The binder covers an acidic helix, neighbouring strands and a loop rich in nonpolar side chains on NimA, a halobacterial nitroimidazole reductase of the pyridoxamine 5'-phosphate oxidase superfamily. All structures and outcomes here come from computer prediction, not from experiment.

Target sequence: MTTDETTETLGGIEMTETEIEQFLTEQGHGILALADDADAYGVPISFGYDGEWLYTSLLEFGDESQKLAYLDETDTACLTTYQVSTRFDWKSVVVRGTVRQVNEDDIEYMDDVLDENAWFPTIFPPSDPMTGVRHLALVPEEMTGRKGQAYQ

Starting minibinder, 92 residues: STPRDRAIRRLIDFHNKTREEMIRLADPEDRDLLRAMQGAMARFAGGPSLETVTDARAHIRKLRAAVRNPRLRQILRVLVVFSRIVRSLYLQ

In silico complex, binder last:
Amino acid sequence: MTTDETTETLGGIEMTETEIEQFLTEQGHGILALADDADAYGVPISFGYDGEWLYTSLLEFGDESQKLAYLDETDTACLTTYQVSTRFDWKSVVVRGTVRQVNEDDIEYMDDVLDENAWFPTIFPPSDPMTGVRHLALVPEEMTGRKGQAYQ
Amino acid sequence: STPRDRAIRRLIDFHNKTREEMIRLADPEDRDLLRAMQGAMARFAGGPSLETVTDARAHIRKLRAAVRNPRLRQILRVLVVFSRIVRSLYLQ
């Protein structure tokens, strides 16, 4: 944006591609939005970014997981990740792309990426048995980032 | 209890819950790796630390790479995720 001398920035300052990639490497968590037609479902995930793809291991609980059903129906998934320290000191990145299953031959590489930069909150259903894990990659098609005025 | 203590308990409990099933499902060629992994889990359970969970995690990953049985692979995938969570809570 080249008009900052005349107006206050309403949507924040645009992040560069390098800033977006660094933020994705550092964050390691976000919300993966899935959709079945117009019916949206958001899944908190921990992810690792290798500079090209984002990897995540989705935990399966109980019988039929809603997130697995939405995953099968989603054409384009959307990852949102952000941090907010103050109203002026914030960053937000949105990644849109296709979700794919990770091939068996690539699982060890995926684990290494997740070990390097994924951030894991402890999310355990109290009573539901974990029945499996699905290994996924988000292949970015579009990435956008915005940041607050503290970064002018 | 702390989030780390809860994660430690969940990892140990899941391993204990699935221990006999893993023994039943393992092919004879994988029995030594399974025993090594269960030994590393016992050392972790007896003294939880960054070192012991890192070692347990390495054994779990090694066994997962070797086994063919689909149910056993899924059990090990869950153990890998639980061990990553515990390890990450030591590194914070």

Residues numbered above 100 belong to the target; the rest are the binder's unless marked otherwise.

The first design swaps Arg61 to Lys and Arg87 to Lys, and predicted binding is about the same. In helix 3, Arg61 forms salt bridges with the target's Glu108, Asp111, Asp112 and Asp115. Lysine keeps the Asp115 bridge and still rests against Asp111, which may be enough. Position 87, in helix 4, loses only a glancing contact with Asp115.

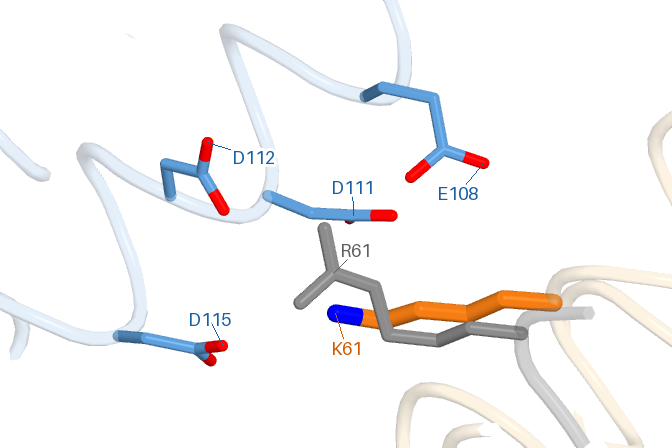
Arg61 to Lys, with the old side chain gray, the new one orange, and target Glu108, Asp111, Asp112 and Asp115 blue. The close-ups each come from a single predicted structure, whose polar contacts are dashed; the discussion ignores those that don't recur across predictions.

Arg10 to Ile, in helix 1, leaves predicted binding level. Isoleucine stays against Phe124 but gives up a hydrogen bond to the Pro125 backbone, so that bond seems dispensable.

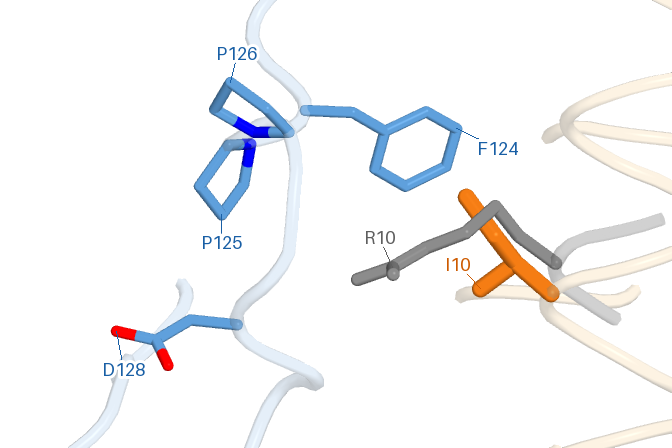
Arg10 to Ile beside target Phe124, Pro125 and Pro126.

Swapping Pro3 to Ser makes no real predicted difference. Near the start of helix 1, proline only grazes Thr122, and serine finds no lasting partner.

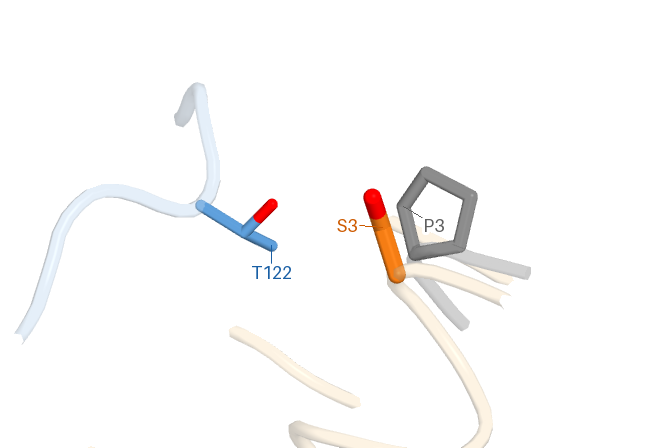
Pro3 to Ser beside target Thr122.

Arg77 to Ser is predicted to boost binding greatly. In helix 4, arginine bridges to Glu104 and lies on Val133 and His135; serine instead hydrogen-bonds to His135. Elsewhere, Arg71 gains a bond to the Thr131 backbone, while Val81 loses touch with Val133. A small side chain may let the helix settle better against the target's strands. This design becomes the running best.

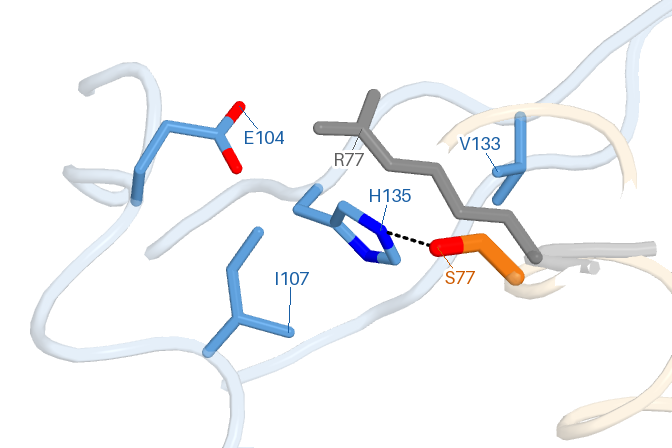
Arg77 to Ser among target Glu104, Val133 and His135.

With Ser77 in place, Arg10 to Ile again has little predicted effect. Light contacts with Phe124 and Pro126 give way to firmer packing on Phe124, apparently too little to matter.

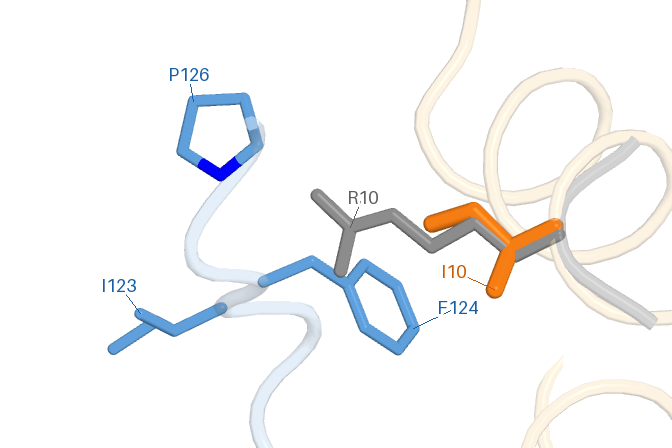
Arg10 to Ile near target Ile123, Phe124 and Pro126.

Arg64 to Lys, in helix 3, is predicted to destabilize the complex sharply. Arginine bridges to both Glu108 and Asp111, whereas lysine merely brushes Ile107, Asp111 and His135. The charge is unchanged, which suggests that arginine's reach and forked, hydrogen-bonding tip matter in this background.

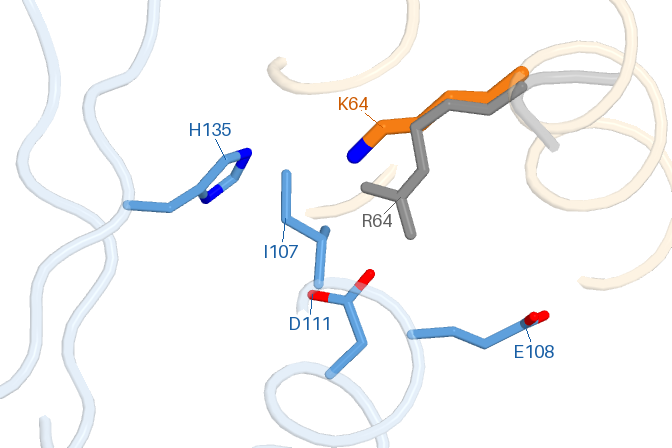
Arg64 to Lys facing target Ile107, Glu108, Asp111 and His135.

With Val81 to Gln, the design is predicted to bind worse. Both side chains meet the target's Leu59, but along helix 4 Ser77 loses its His135 bond and Arg84 its bridges to Asp111 and Asp115. A longer, polar residue on this nonpolar spot may unsettle its neighbours.

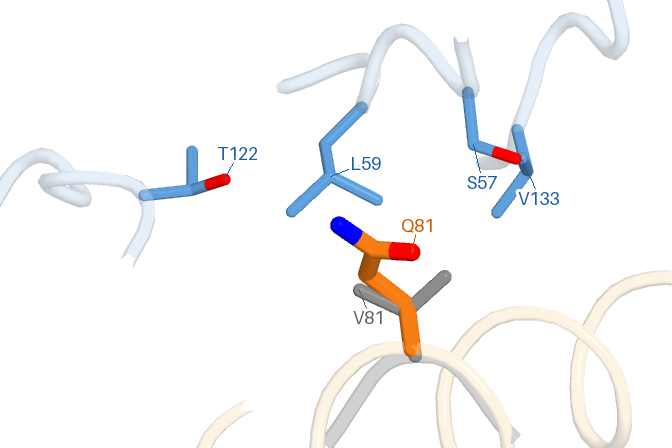
Val81 to Gln near target Ser57, Leu59 and Val133.

The next design pairs Arg64 to Asn with Phe82 to Trp, and predicted binding is much weaker. Short, neutral asparagine loses the Glu108 and Asp111 bridges, while tryptophan, in helix 4, keeps Met130 and adds Phe124. Arg61 also changes acidic partners, and Arg71 loses its backbone bond. Removing Arg64 is a plausible cause, but this design does not separate the swaps.

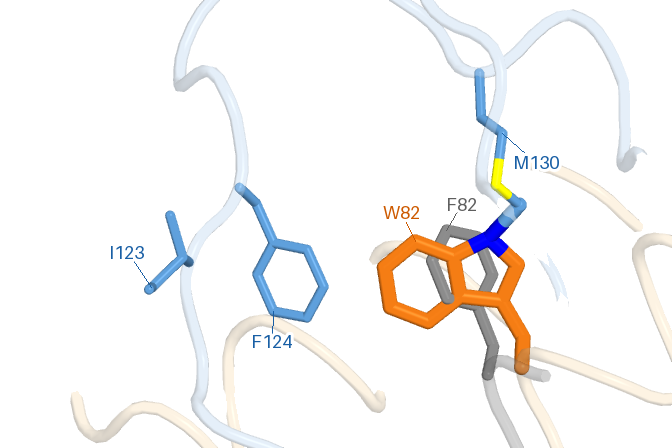
Phe82 to Trp beside target Ile123, Phe124 and Met130.

Arg10 to Met is predicted to bind about as well as the running best. Flexible methionine lies against Phe124 and Pro125, where arginine only skims the loop, yet the closer contact brings no evident benefit.

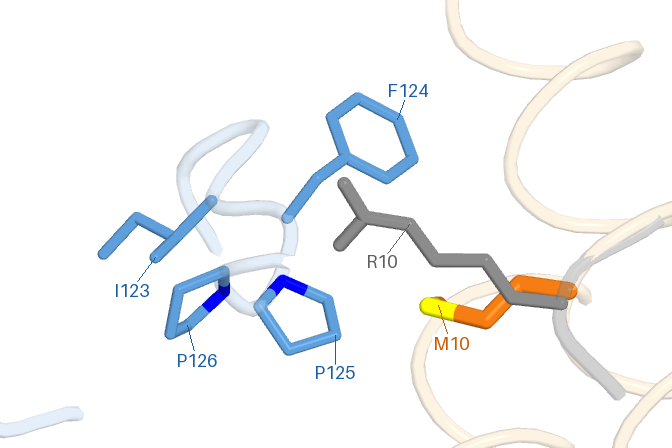
Arg10 to Met along target Ile123, Phe124, Pro125 and Pro126.

Together, Arg10 to Ile and Phe82 to Leu are predicted to stabilize the complex. Ile10 only brushes Ile123 and Met130, and Leu82 retains phenylalanine's contact with Met130. New packing appears elsewhere: Phe14 on Met130, Gln74 on Gly132 and Ser77 on Val133. The smaller side chains may let both helices fit more snugly, though neither swap can take sole credit. Both join Ser77 in the running best.

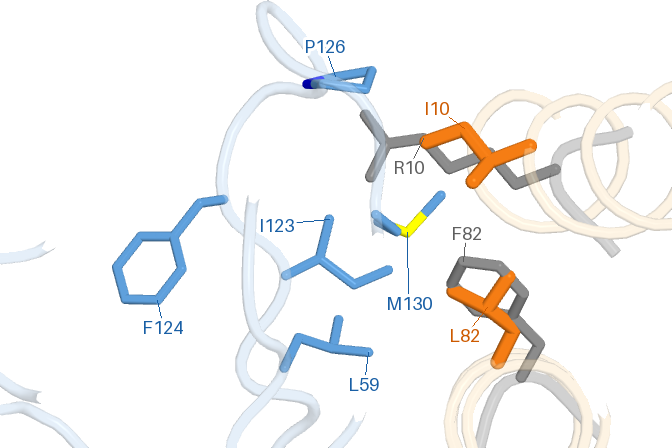
Arg10 to Ile and Phe82 to Leu around target Leu59, Ile123, Phe124 and Met130.

After Arg57 to His, in helix 3, predicted binding is stronger. A salt bridge to Asp115 becomes a hydrogen bond plus packing against the same residue. With Arg61 and Arg84 also near that acid, a compact ring may suit the site better than another long, positive side chain. His57 is carried forward.

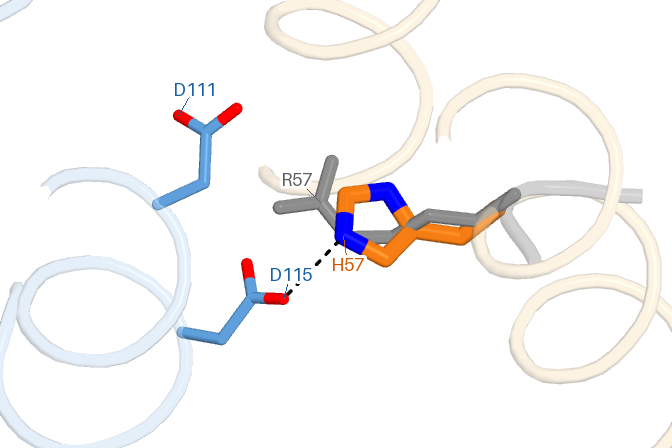
Arg57 to His beside target Asp111 and Asp115.

Arg6 to Phe, in helix 1, leaves predicted binding essentially unchanged. Either side chain rests on Phe124, and a new contact between Ile10 and Met130 brings no clear advantage.

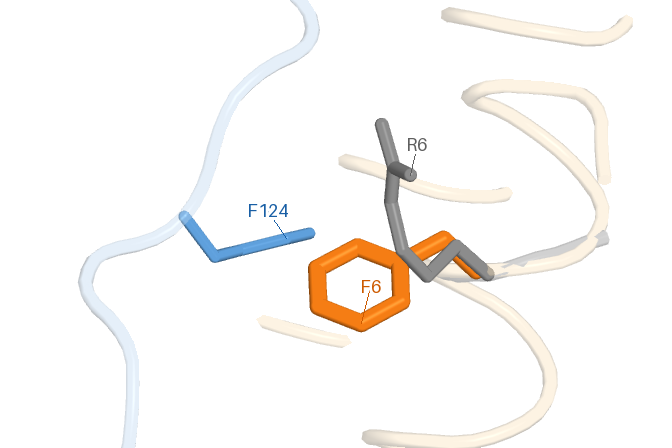
Arg6 to Phe against target Phe124.

Arg61 to Asn is predicted to diminish binding severely. Arginine bridges to Glu108, Asp112 and Asp115 and bonds to the Glu108 backbone; asparagine hardly reaches Asp111. Arg64 also loses Glu108, and Ser77 its His135 bond. Since lysine is tolerated in the first design, length and positive charge seem to be what this position needs.

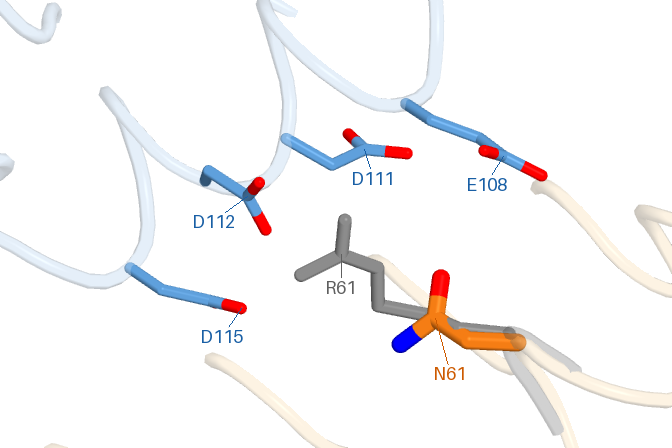
Arg61 to Asn facing target Glu108, Asp111, Asp112 and Asp115.

For Leu82 to Trp, predicted binding holds steady. The larger ring keeps Met130 and adds the target's Leu59 and Ile123, but Pro3, Ile10 and Val78 each lose some packing. Gains and losses may cancel.

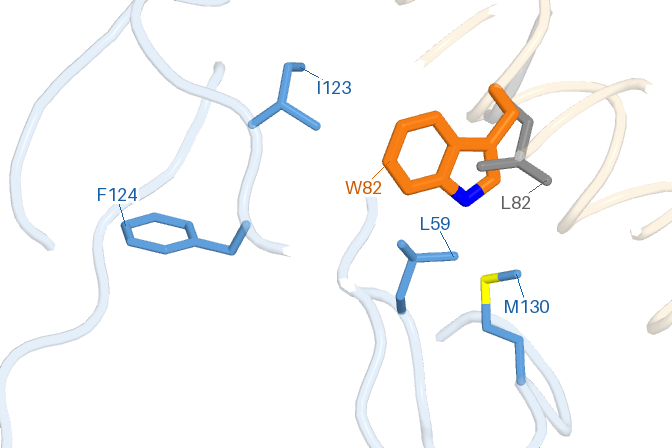
Leu82 to Trp among target Leu59, Ile123, Phe124 and Met130.

Combining Arg64 to Lys with Val80 to Ile gives no appreciable predicted change. Lysine again forfeits the Glu108 and Asp111 bridges, while either residue at position 80, in helix 4, only grazes Asp111. New packing of Ile10 and Ile85 on Ile123 might compensate, but the contacts do not settle why lysine is tolerated now: both position 80 and the background differ.

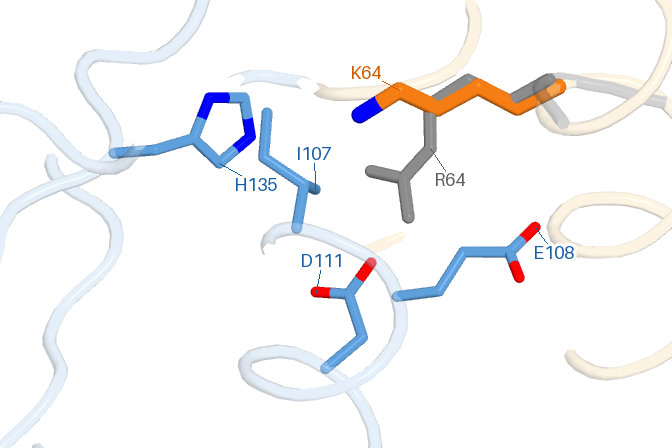
Arg64 to Lys near target Ile107, Glu108, Asp111 and His135.

Ile23 to Glu is neutral in the prediction, as fits a helix 1 position where neither residue keeps contact with the target.

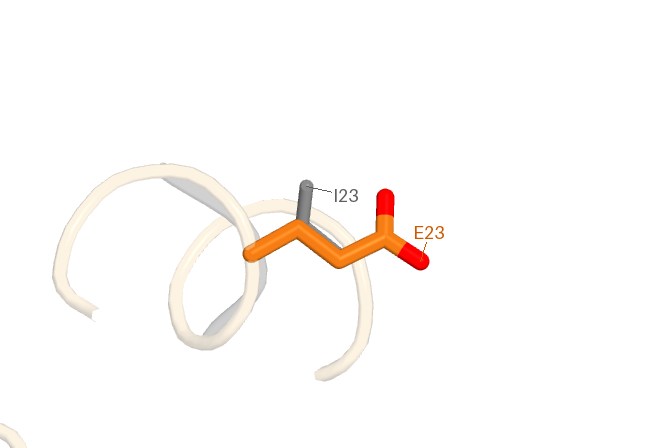
Ile23 to Glu, with no target residue close enough to draw.

With Pro3 to Ile and Leu89 to Tyr, predicted binding stays about level. Ile3 keeps Phe124 but loses Thr122. In helix 4, tyrosine turns a faint Phe120 contact into packing and bonds to the Pro121 backbone, while Gln74 slips off Gly132. The exchange may simply be even.

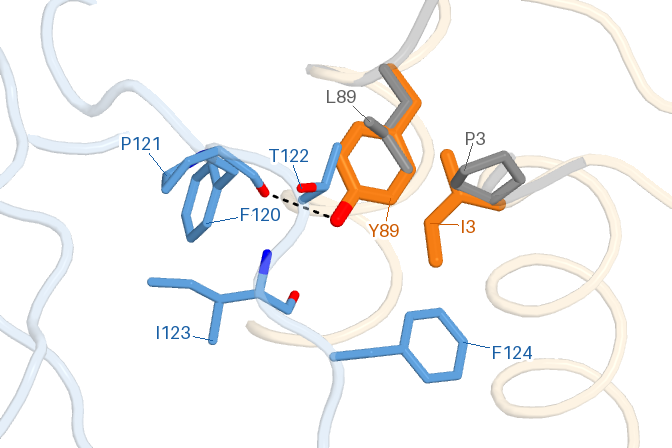
Leu89 to Tyr and Pro3 to Ile along target Phe120, Pro121, Thr122 and Phe124.

Ile10 to Leu is predicted to bind much like the running best. Packing shifts from Phe124 and Pro125 to Ile123 and Pro126, suggesting that the loop accepts either shape.

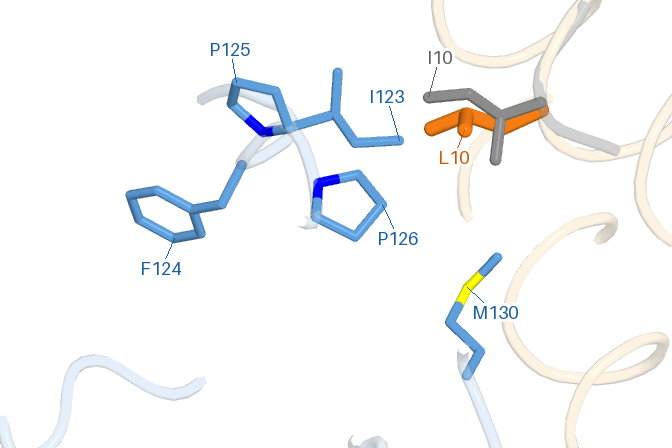
Ile10 to Leu beside target Ile123, Phe124, Pro125 and Pro126.

The best design overall carries Arg10 to Ile, Arg57 to His, Arg77 to Ser and Phe82 to Leu, and is predicted to bind far better than the start.

Final sequence: STPRDRAIRILIDFHNKTREEMIRLADPEDRDLLRAMQGAMARFAGGPSLETVTDAHAHIRKLRAAVRNPRLRQILSVLVVLSRIVRSLYLQ

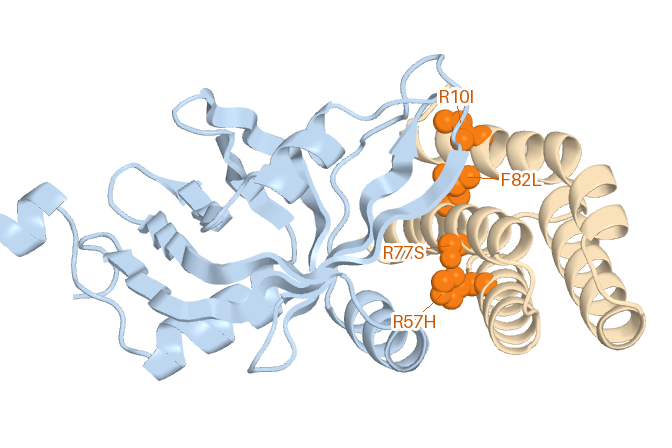
The final complex, with the target pale blue, the binder pale orange and the side chains that differ from the start as orange spheres.

Against this target, the predictions favor long, positive side chains facing the acidic helix: arginine, or possibly lysine, at binder position 61, and preferably arginine at 64, where lysine is tolerated in only one setting. Arg73 and Arg84 supply further salt bridges, though neither is varied. Arginine is not preferred everywhere: histidine suits position 57 beside Asp115, and small serine suits 77 beside His135.

Over the target's strands and loop, the predictions favor nonpolar packing from Val78, Val81, Leu82 and Ile85, with Leu82 and Ile10 helping as a pair. Single swaps in helix 1 change little, as does extra aromatic bulk at position 82. They argue against a short, neutral residue at 61 and probably 64, a bulky arginine at 77, and polar glutamine at 81.